# Fitting a minibinder to a DUF2059 protein

The target was a DUF2059 domain-containing protein from Methylobacterium.

Target sequence: MRIATLALLTFALGFSGPACAQAPAPAKPVPQVTVDPARLAAAKAVVARAQGDRDTTLQAMTAPMTAMVQQMGLKQPDRAKVMVQEVIMPILSAHYDELLNLQALSFAAVLSKEDLEAIAVFYDTPAGRNMAKAQPQLAQAQLTGMQHWIGSLAGEMQTKLQATAEAHGWAPGGNRPKPN

Starting binder: SLAERLLSGVPEEVVDSMSEEELIVLIAILAFAAFERNGGNLKKFPSIAKEFVSLYNKVKKRKEEKKQ

Backbone model:
Amino acid sequence: MRIATLALLTFALGFSGPACAQAPAPAKPVPQVTVDPARLAAAKAVVARAQGDRDTTLQAMTAPMTAMVQQMGLKQPDRAKVMVQEVIMPILSAHYDELLNLQALSFAAVLSKEDLEAIAVFYDTPAGRNMAKAQPQLAQAQLTGMQHWIGSLAGEMQTKLQATAEAHGWAPGGNRPKPN
Amino acid sequence: SLAERLLSGVPEEVVDSMSEEELIVLIAILAFAAFERNGGNLKKFPSIAKEFVSLYNKVKKRKEEKKQ
Repeated sequence: MRIATLALLTFALGFSGPACAQAPAPAKPVPQVTVDPARLAAAKAVVARAQGDRDTTLQAMTAPMTAMVQQMGLKQPDRAKVMVQEVIMPILSAHYDELLNLQALSFAAVLSKEDLEAIAVFYDTPAGRNMAKAQPQLAQAQLTGMQHWIGSLAGEMQTKLQATAEAHGWAPGGNRPKPN
Repeated sequence: SLAERLLSGVPEEVVDSMSEEELIVLIAILAFAAFERNGGNLKKFPSIAKEFVSLYNKVKKRKEEKKQ
């Protein structure tokens, strides 16, 4: 496959600035209000410390990505593995820091340099490193709890609607819940 | 959806001109971006992937309909 096709995918993510090899991107550059370079540097330090290791993340993604590619029609394991290892993962590896930079811009837009520097110092403590490592587990636990809470609300909503209809003598066919 | 929003970063005419392999690579990259936006939780990747596989099939069907 031609390298020019892969360069087009870099433009497709909207995170990189370089034009695709086949055609320059006609889209406007992404001009943003310039963030103070020192504040952005502090934000990058925070994101780097809060995120899992780059190489560990990319390595762990290889198998799940291969499975996804096979679901999209590359059923032959050899071809799927080659596409992931020789096309997809190299593109992601080469451009991963650009994605982290977008996250850092979000931090720099909201927090002061002094706050960002203090946060980076916290992540360098043992507790801070443990908190950063625990982020996937915390996110999963929070999602699981939220899903359970939402499920319990849906059941209670149905029960209260039923009880209300009975208390007010509403016709069964007329009180079927209609979500707002 | 997030998948459709991420895909809209590429002009439709460019997407429609892609080979099947190019589209697979694009969708895989979009799925990774969504995975990172959701905090990089590997346990969530199968559900993210399912959404993007569905998007791939939708785009492939659209391209086939335009061809005829």

All structures and changes in binding described here were predicted by computer, and none was measured at the bench.

## Along the binder's third helix

The first step combined E21D and L42G. Binder Glu21, in the third helix, had rested against target Met83, while Leu42, in the fourth, had only grazed target Ala60 and Met61. The variant ranked lower than the starting design. In a shifted pose, Asp21 kept Met83 and formed a salt bridge with target Arg79, but Gly42 made no lasting contact. Glycine may have loosened its helix, although the effects of the two replacements could not be separated.

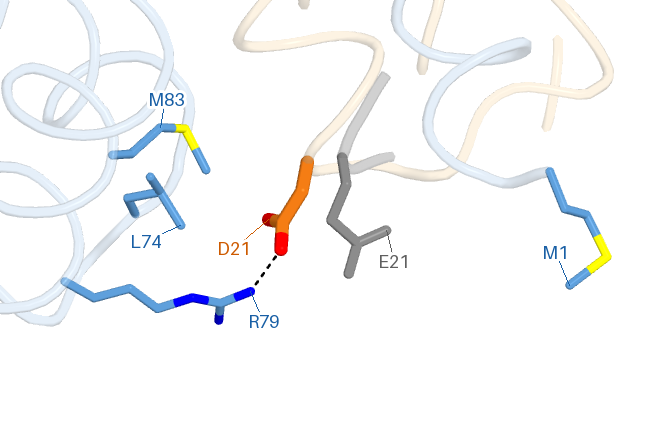
E21D beside target Leu74, Arg79 and Met83, with the old side chain gray, the new one orange and target residues blue. Only one of the repeated predictions is pictured each time, with dashes for its possible hydrogen bonds; the text counts only contacts that most of the models share.

Next came F32I with F52P. Binder Phe32 had sat among target Leu58, Met61, Met65, Leu92, Tyr96 and Leu99, whereas Phe52, in the fourth helix, had just brushed target Met68. Computed binding fell sharply, and the binder could not be placed reliably. Removing the ring may have underfilled a hydrophobic pocket, and proline, which lacks a backbone amide hydrogen, may have broken the helix.

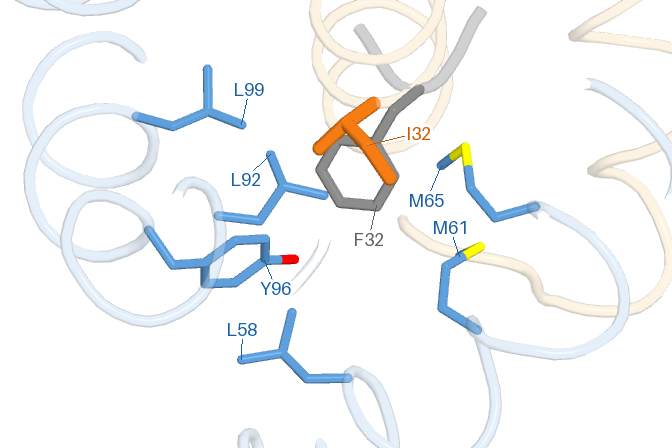
F32I among target Leu58, Met61, Met65, Leu92, Tyr96 and Leu99.

E36I replaced a binder glutamate that had lain against target Tyr96 and Leu99. Predicted affinity was higher, and this design became the current lead. The binder repositioned, with Ile36 touching target Gln51 and Leu99 and its backbone hydrogen-bonding to target Gln103. Binder Leu42 also settled against target Met61. The likely benefit was the removal of a charge from a largely nonpolar patch, where it had no salt-bridge partner.

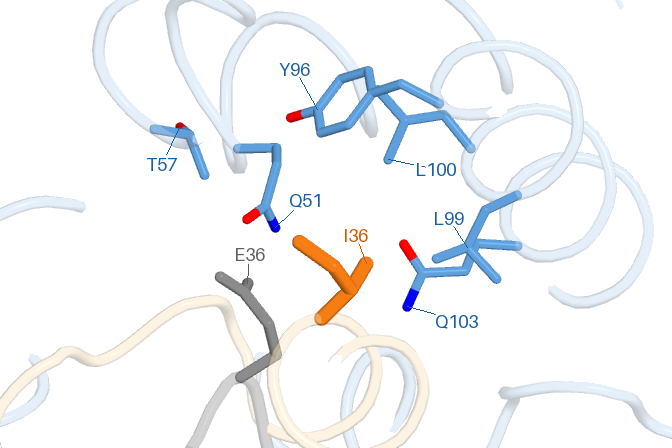
E36I near target Gln51, Tyr96, Leu99 and Gln103.

## The target helix from Ala60 to Met72

V53I added a carbon to a fourth-helix side chain that had touched target Gln71 and Met72. The ranking hardly moved, and valine was retained. Ile53 kept both neighbors and also reached target Met68, so an extra contact did not by itself improve the prediction.

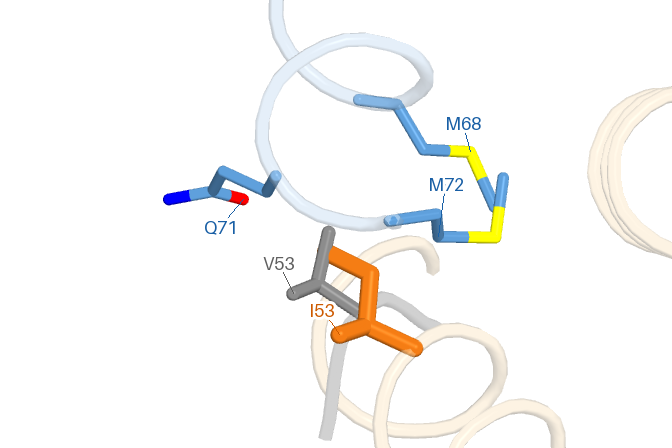
V53I beside target Met68, Gln71 and Met72.

The following step paired F45E with V53Y. Binder Phe45 had covered target Met61, Pro64, Met65 and Met68, with Val53 farther along at target Gln71 and Met72. The pair was predicted to destabilize the complex severely, and no dependable pose emerged. Placing a carboxylate against methionines and proline was a plausible cause, because burying a charge strips it of water, but the bulky tyrosine could also have interfered.

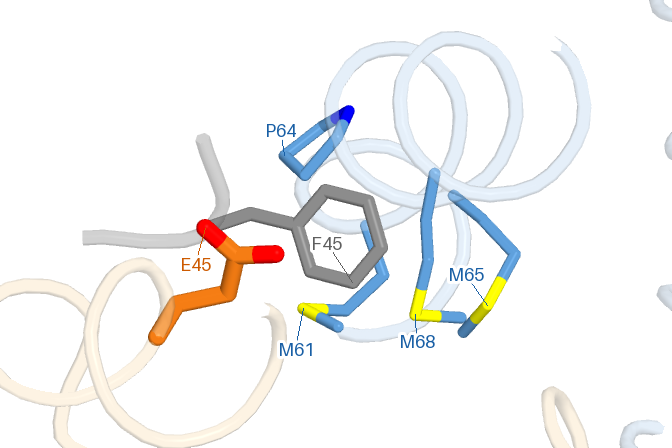
F45E with target Met61, Pro64, Met65 and Met68.

F35D and L42F were then tried together. In the current lead, Phe35 had leaned on target Thr57 and Met61, and Leu42 on target Ala60 and Met61. This design ranked far lower. The binder moved, leaving Asp35 in only faint contact with Met61 and Phe42 against Ala60 alone. The pair probably stripped hydrophobic cover from Met61, which the new ring did not restore.

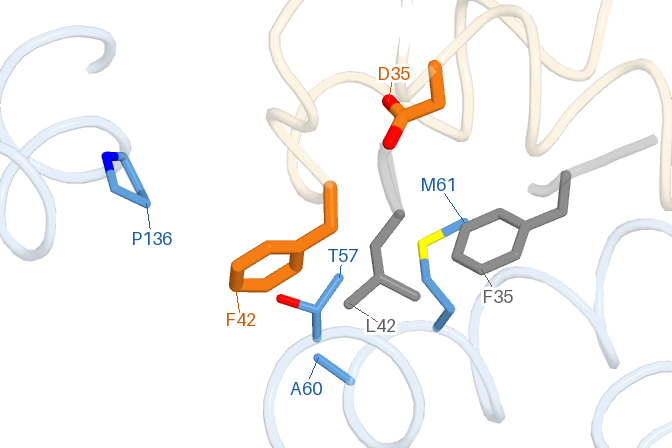
F35D and L42F near target Thr57, Ala60, Met61 and Pro136.

Y56Q altered a fourth-helix tyrosine that had pressed against target Met72 and hydrogen-bonded to its backbone. Computed binding stayed about level, so the current lead stood. Gln56 preserved both interactions, although the pose shifted and binder Val53 lost touch with Met72. The aromatic ring seemed dispensable when another hydrogen-bond donor took its place.

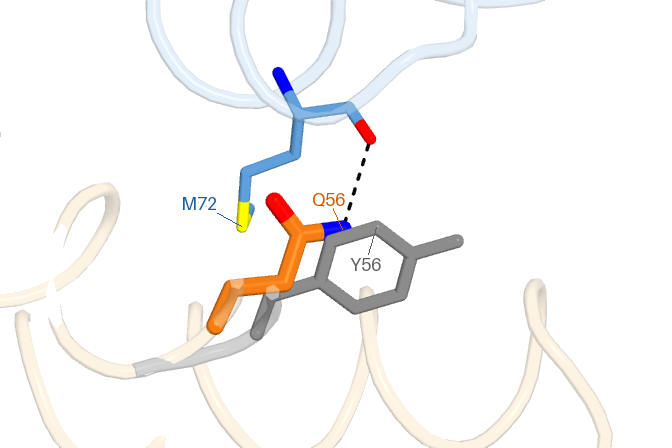
Y56Q next to target Met72.

F32W and A49L enlarged two binder residues at once. Phe32 had occupied the pocket that included target Leu58, Met65 and Leu92, and Ala49, in the fourth helix, had faced target Met68. Predicted affinity was much lower. The pose was too uncertain to reveal new contacts, so crowding at either site remained only a possible explanation.

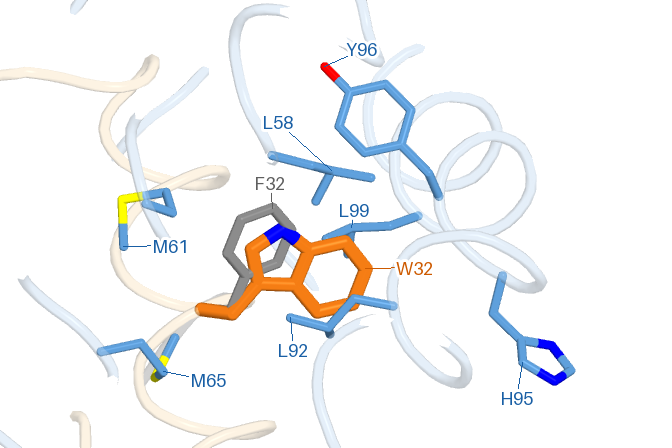
F32W laid onto the earlier design's pose, among target Leu58, Met61, Met65, Leu92, His95, Tyr96 and Leu99.

A49F, on its own, put a ring where the binder's alanine methyl had met target Met68. Computed binding went down. Phe49 spread across target Met61, Pro64, Met65 and Met68, and as the pose changed, binder Val53 gained Met68 while binder Leu42 lost Met61. Binder Phe45 had already been using this same surface, so the added ring may have competed for space and disturbed the fit.

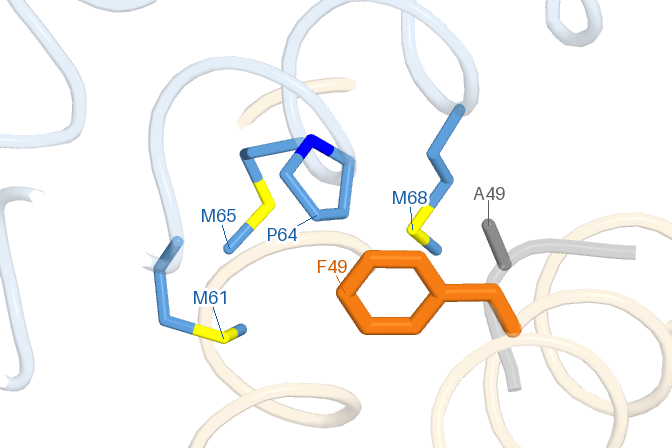
A49F against target Met61, Pro64, Met65 and Met68.

## The hydrophobic center and its margins

I36H returned to the binder position that touched target Gln51 and Leu99 and made a backbone hydrogen bond to target Gln103. Predicted affinity was essentially unchanged, and isoleucine stayed. In an adjusted pose, His36 contacted target Gln51, Tyr96 and Leu99 and hydrogen-bonded to Gln103. That a mostly neutral histidine matched isoleucine supported the idea that losing glutamate's charge mattered more than gaining a particular shape.

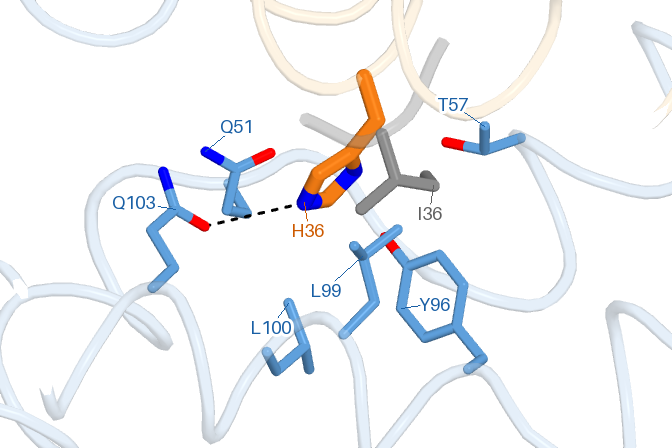
I36H near target Gln51, Tyr96, Leu99 and Gln103.

Two methionines entered with I24M and L42M. Binder Ile24, in the third helix, had nestled among target Val69, Met72, Leu74 and Met83, while Leu42 had rested on target Ala60 and Met61. The pair was predicted to stabilize the complex, and both were carried forward in the current lead. Met24 traded Val69 for target Gly73, Met42 kept the same partners, and binder Tyr56 lost its hydrogen bond to Met72. Flexible, unbranched side chains may have followed the surface more closely, but neither replacement could be credited alone.

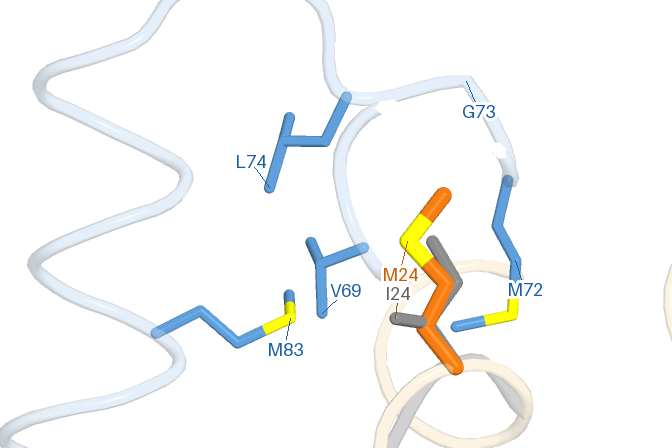
I24M among target Val69, Met72, Gly73, Leu74 and Met83.

Another step joined N38E to F45I. Binder Asn38, in the third helix, had no consistent target partner, whereas Phe45 had spanned target Met61, Pro64, Met65 and Met68. The result ranked below the current lead. Glu38 remained unengaged, and Ile45 touched target Ala60, Met61 and Pro64 without reaching Met65 or Met68. In the shifted binder, Tyr56 regained its hydrogen bond, but Ala33 lost target Leu99 and Met42 lost target Met61. Isoleucine's shorter reach was the likelier cause, though the added charge could not be excluded.

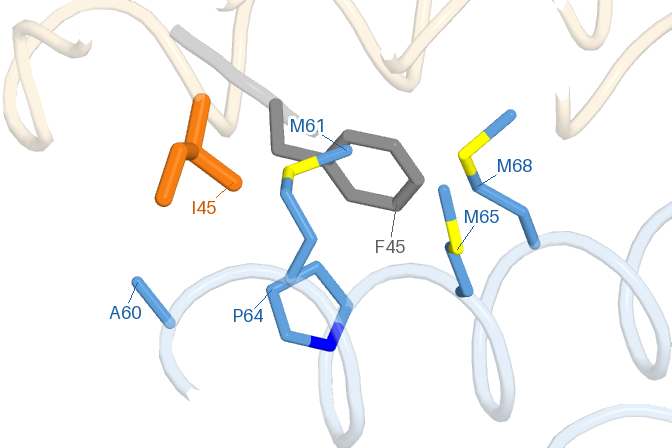
F45I with target Ala60, Met61, Pro64, Met65 and Met68.

I27L moved the branch point of a third-helix side chain that had contacted target Met72. It made little difference to computed binding and was not kept. Leu27 still met Met72, and as the binder shifted, its Phe32 picked up target Thr57 while its Val53 left Met72. Either isomer apparently supplied enough nonpolar surface here.

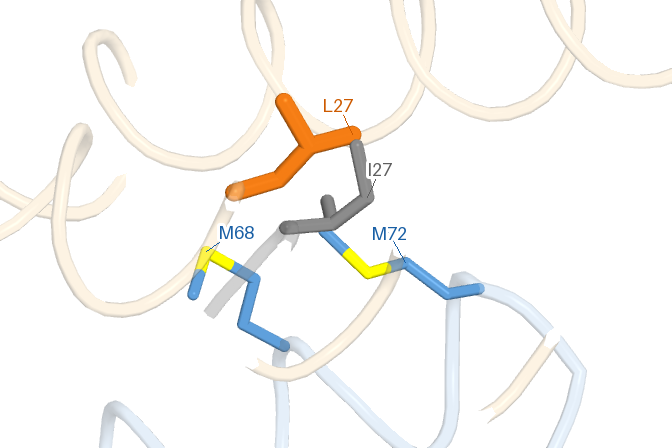
I27L beside target Met68 and Met72.

F32V was tested with N38Y. Binder Phe32 had bridged target Leu58, Met61 and Met65 on one side and Leu92, Tyr96 and Leu99 on the other, while Asn38 had made no regular contact. Predicted affinity dropped steeply. Val32 retained only Leu92, and Tyr38 found no steady partner. The binder slid so that its Ala28 reached target Met65 and its Ile36 reached target Tyr96, which probably could not compensate for a largely vacated pocket.

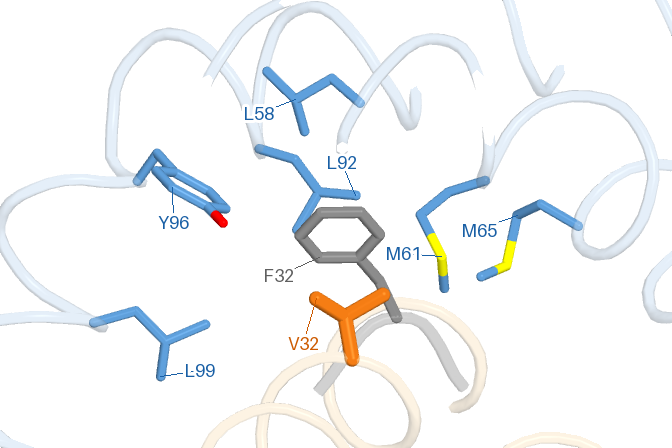
F32V among target Leu58, Met61, Met65, Leu92, Tyr96 and Leu99.

K43Q exchanged a fourth-helix lysine, which had only skimmed target Pro136, for a neutral amide. Computed binding went up, making this the current lead. Gln43 hydrogen-bonded to the backbone of Pro136 and lay against both that residue and target Gln140, while binder Ala33 lost contact with target Leu99. The shorter side chain seemed better placed to engage this separate helical stretch, without the cost of partly burying a charge.

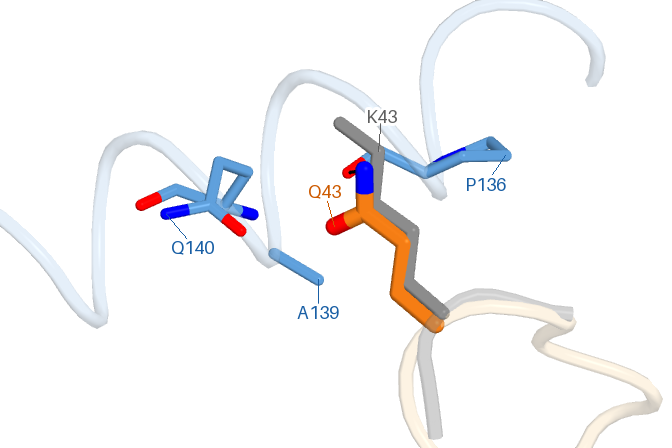
K43Q near target Pro136, Ala139 and Gln140.

F32I was then made alone, replacing the binder ring that had touched target Leu58, Met61, Met65, Leu92, Tyr96 and Leu99. The variant ranked far below the current lead. Ile32 reached only Met65 and Leu92; elsewhere, binder Phe52 gained target Met68 and binder Met42 lost target Ala60. With position 32 isolated, the result suggested that hydrophobic character was not enough, and that the pocket called for phenylalanine's size and flat shape.

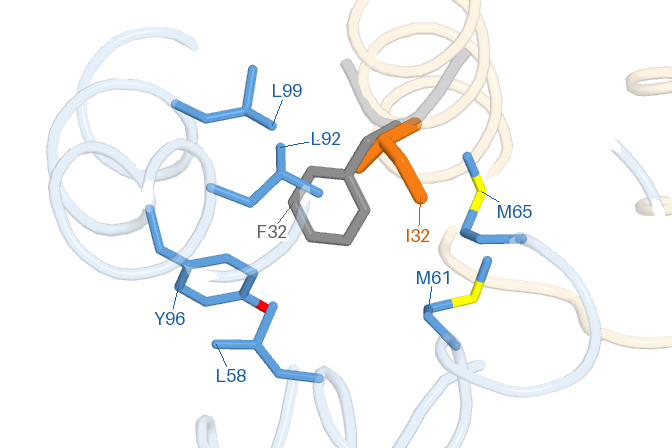
F32I surrounded by target Leu58, Met61, Met65, Leu92, Tyr96 and Leu99.

## The interface as a whole

The best design carried I24M, E36I, L42M and K43Q. It ranked far higher than the start, and its interface was predicted with confidence.

Final binder: SLAERLLSGVPEEVVDSMSEEELMVLIAILAFAAFIRNGGNMQKFPSIAKEFVSLYNKVKKRKEEKKQ

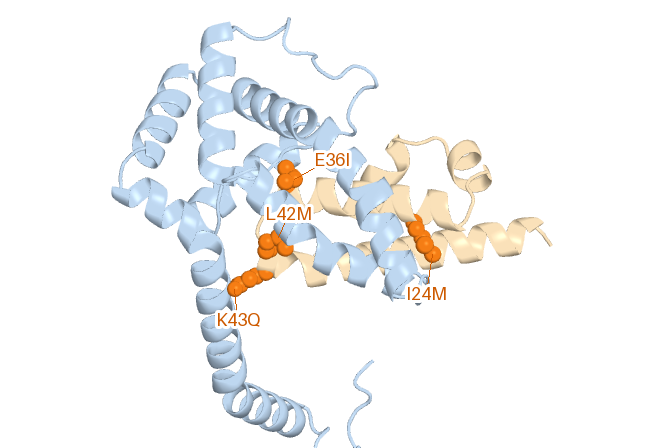
The final complex, with the target pale blue, the binder pale orange and the side chains that differ from the start as orange spheres.

The predictions favored a broad hydrophobic face on the binder's third and fourth helices, laid against the target's methionine-rich surface. Phenylalanine at binder position 32 was the clearest preference. Binder Phe35 and Phe45 also appeared valuable around target Met61, although that evidence came from paired replacements. Binder Val25, Ala28, Ile29 and Ala31 completed the face but were never varied.

Around that center, the predictions favored an uncharged residue at binder position 36, methionines at 24 and 42 taken together, and a glutamine at 43 that could hydrogen-bond to the target backbone. Position 49 fared best as a small alanine, while 27 tolerated leucine, 53 isoleucine and 56 glutamine. The modelled outcomes argued against shrinking the central aromatic residues, placing acids against nonpolar patches, adding bulk where the surface was already covered and, less certainly, putting glycine or proline into the fourth helix.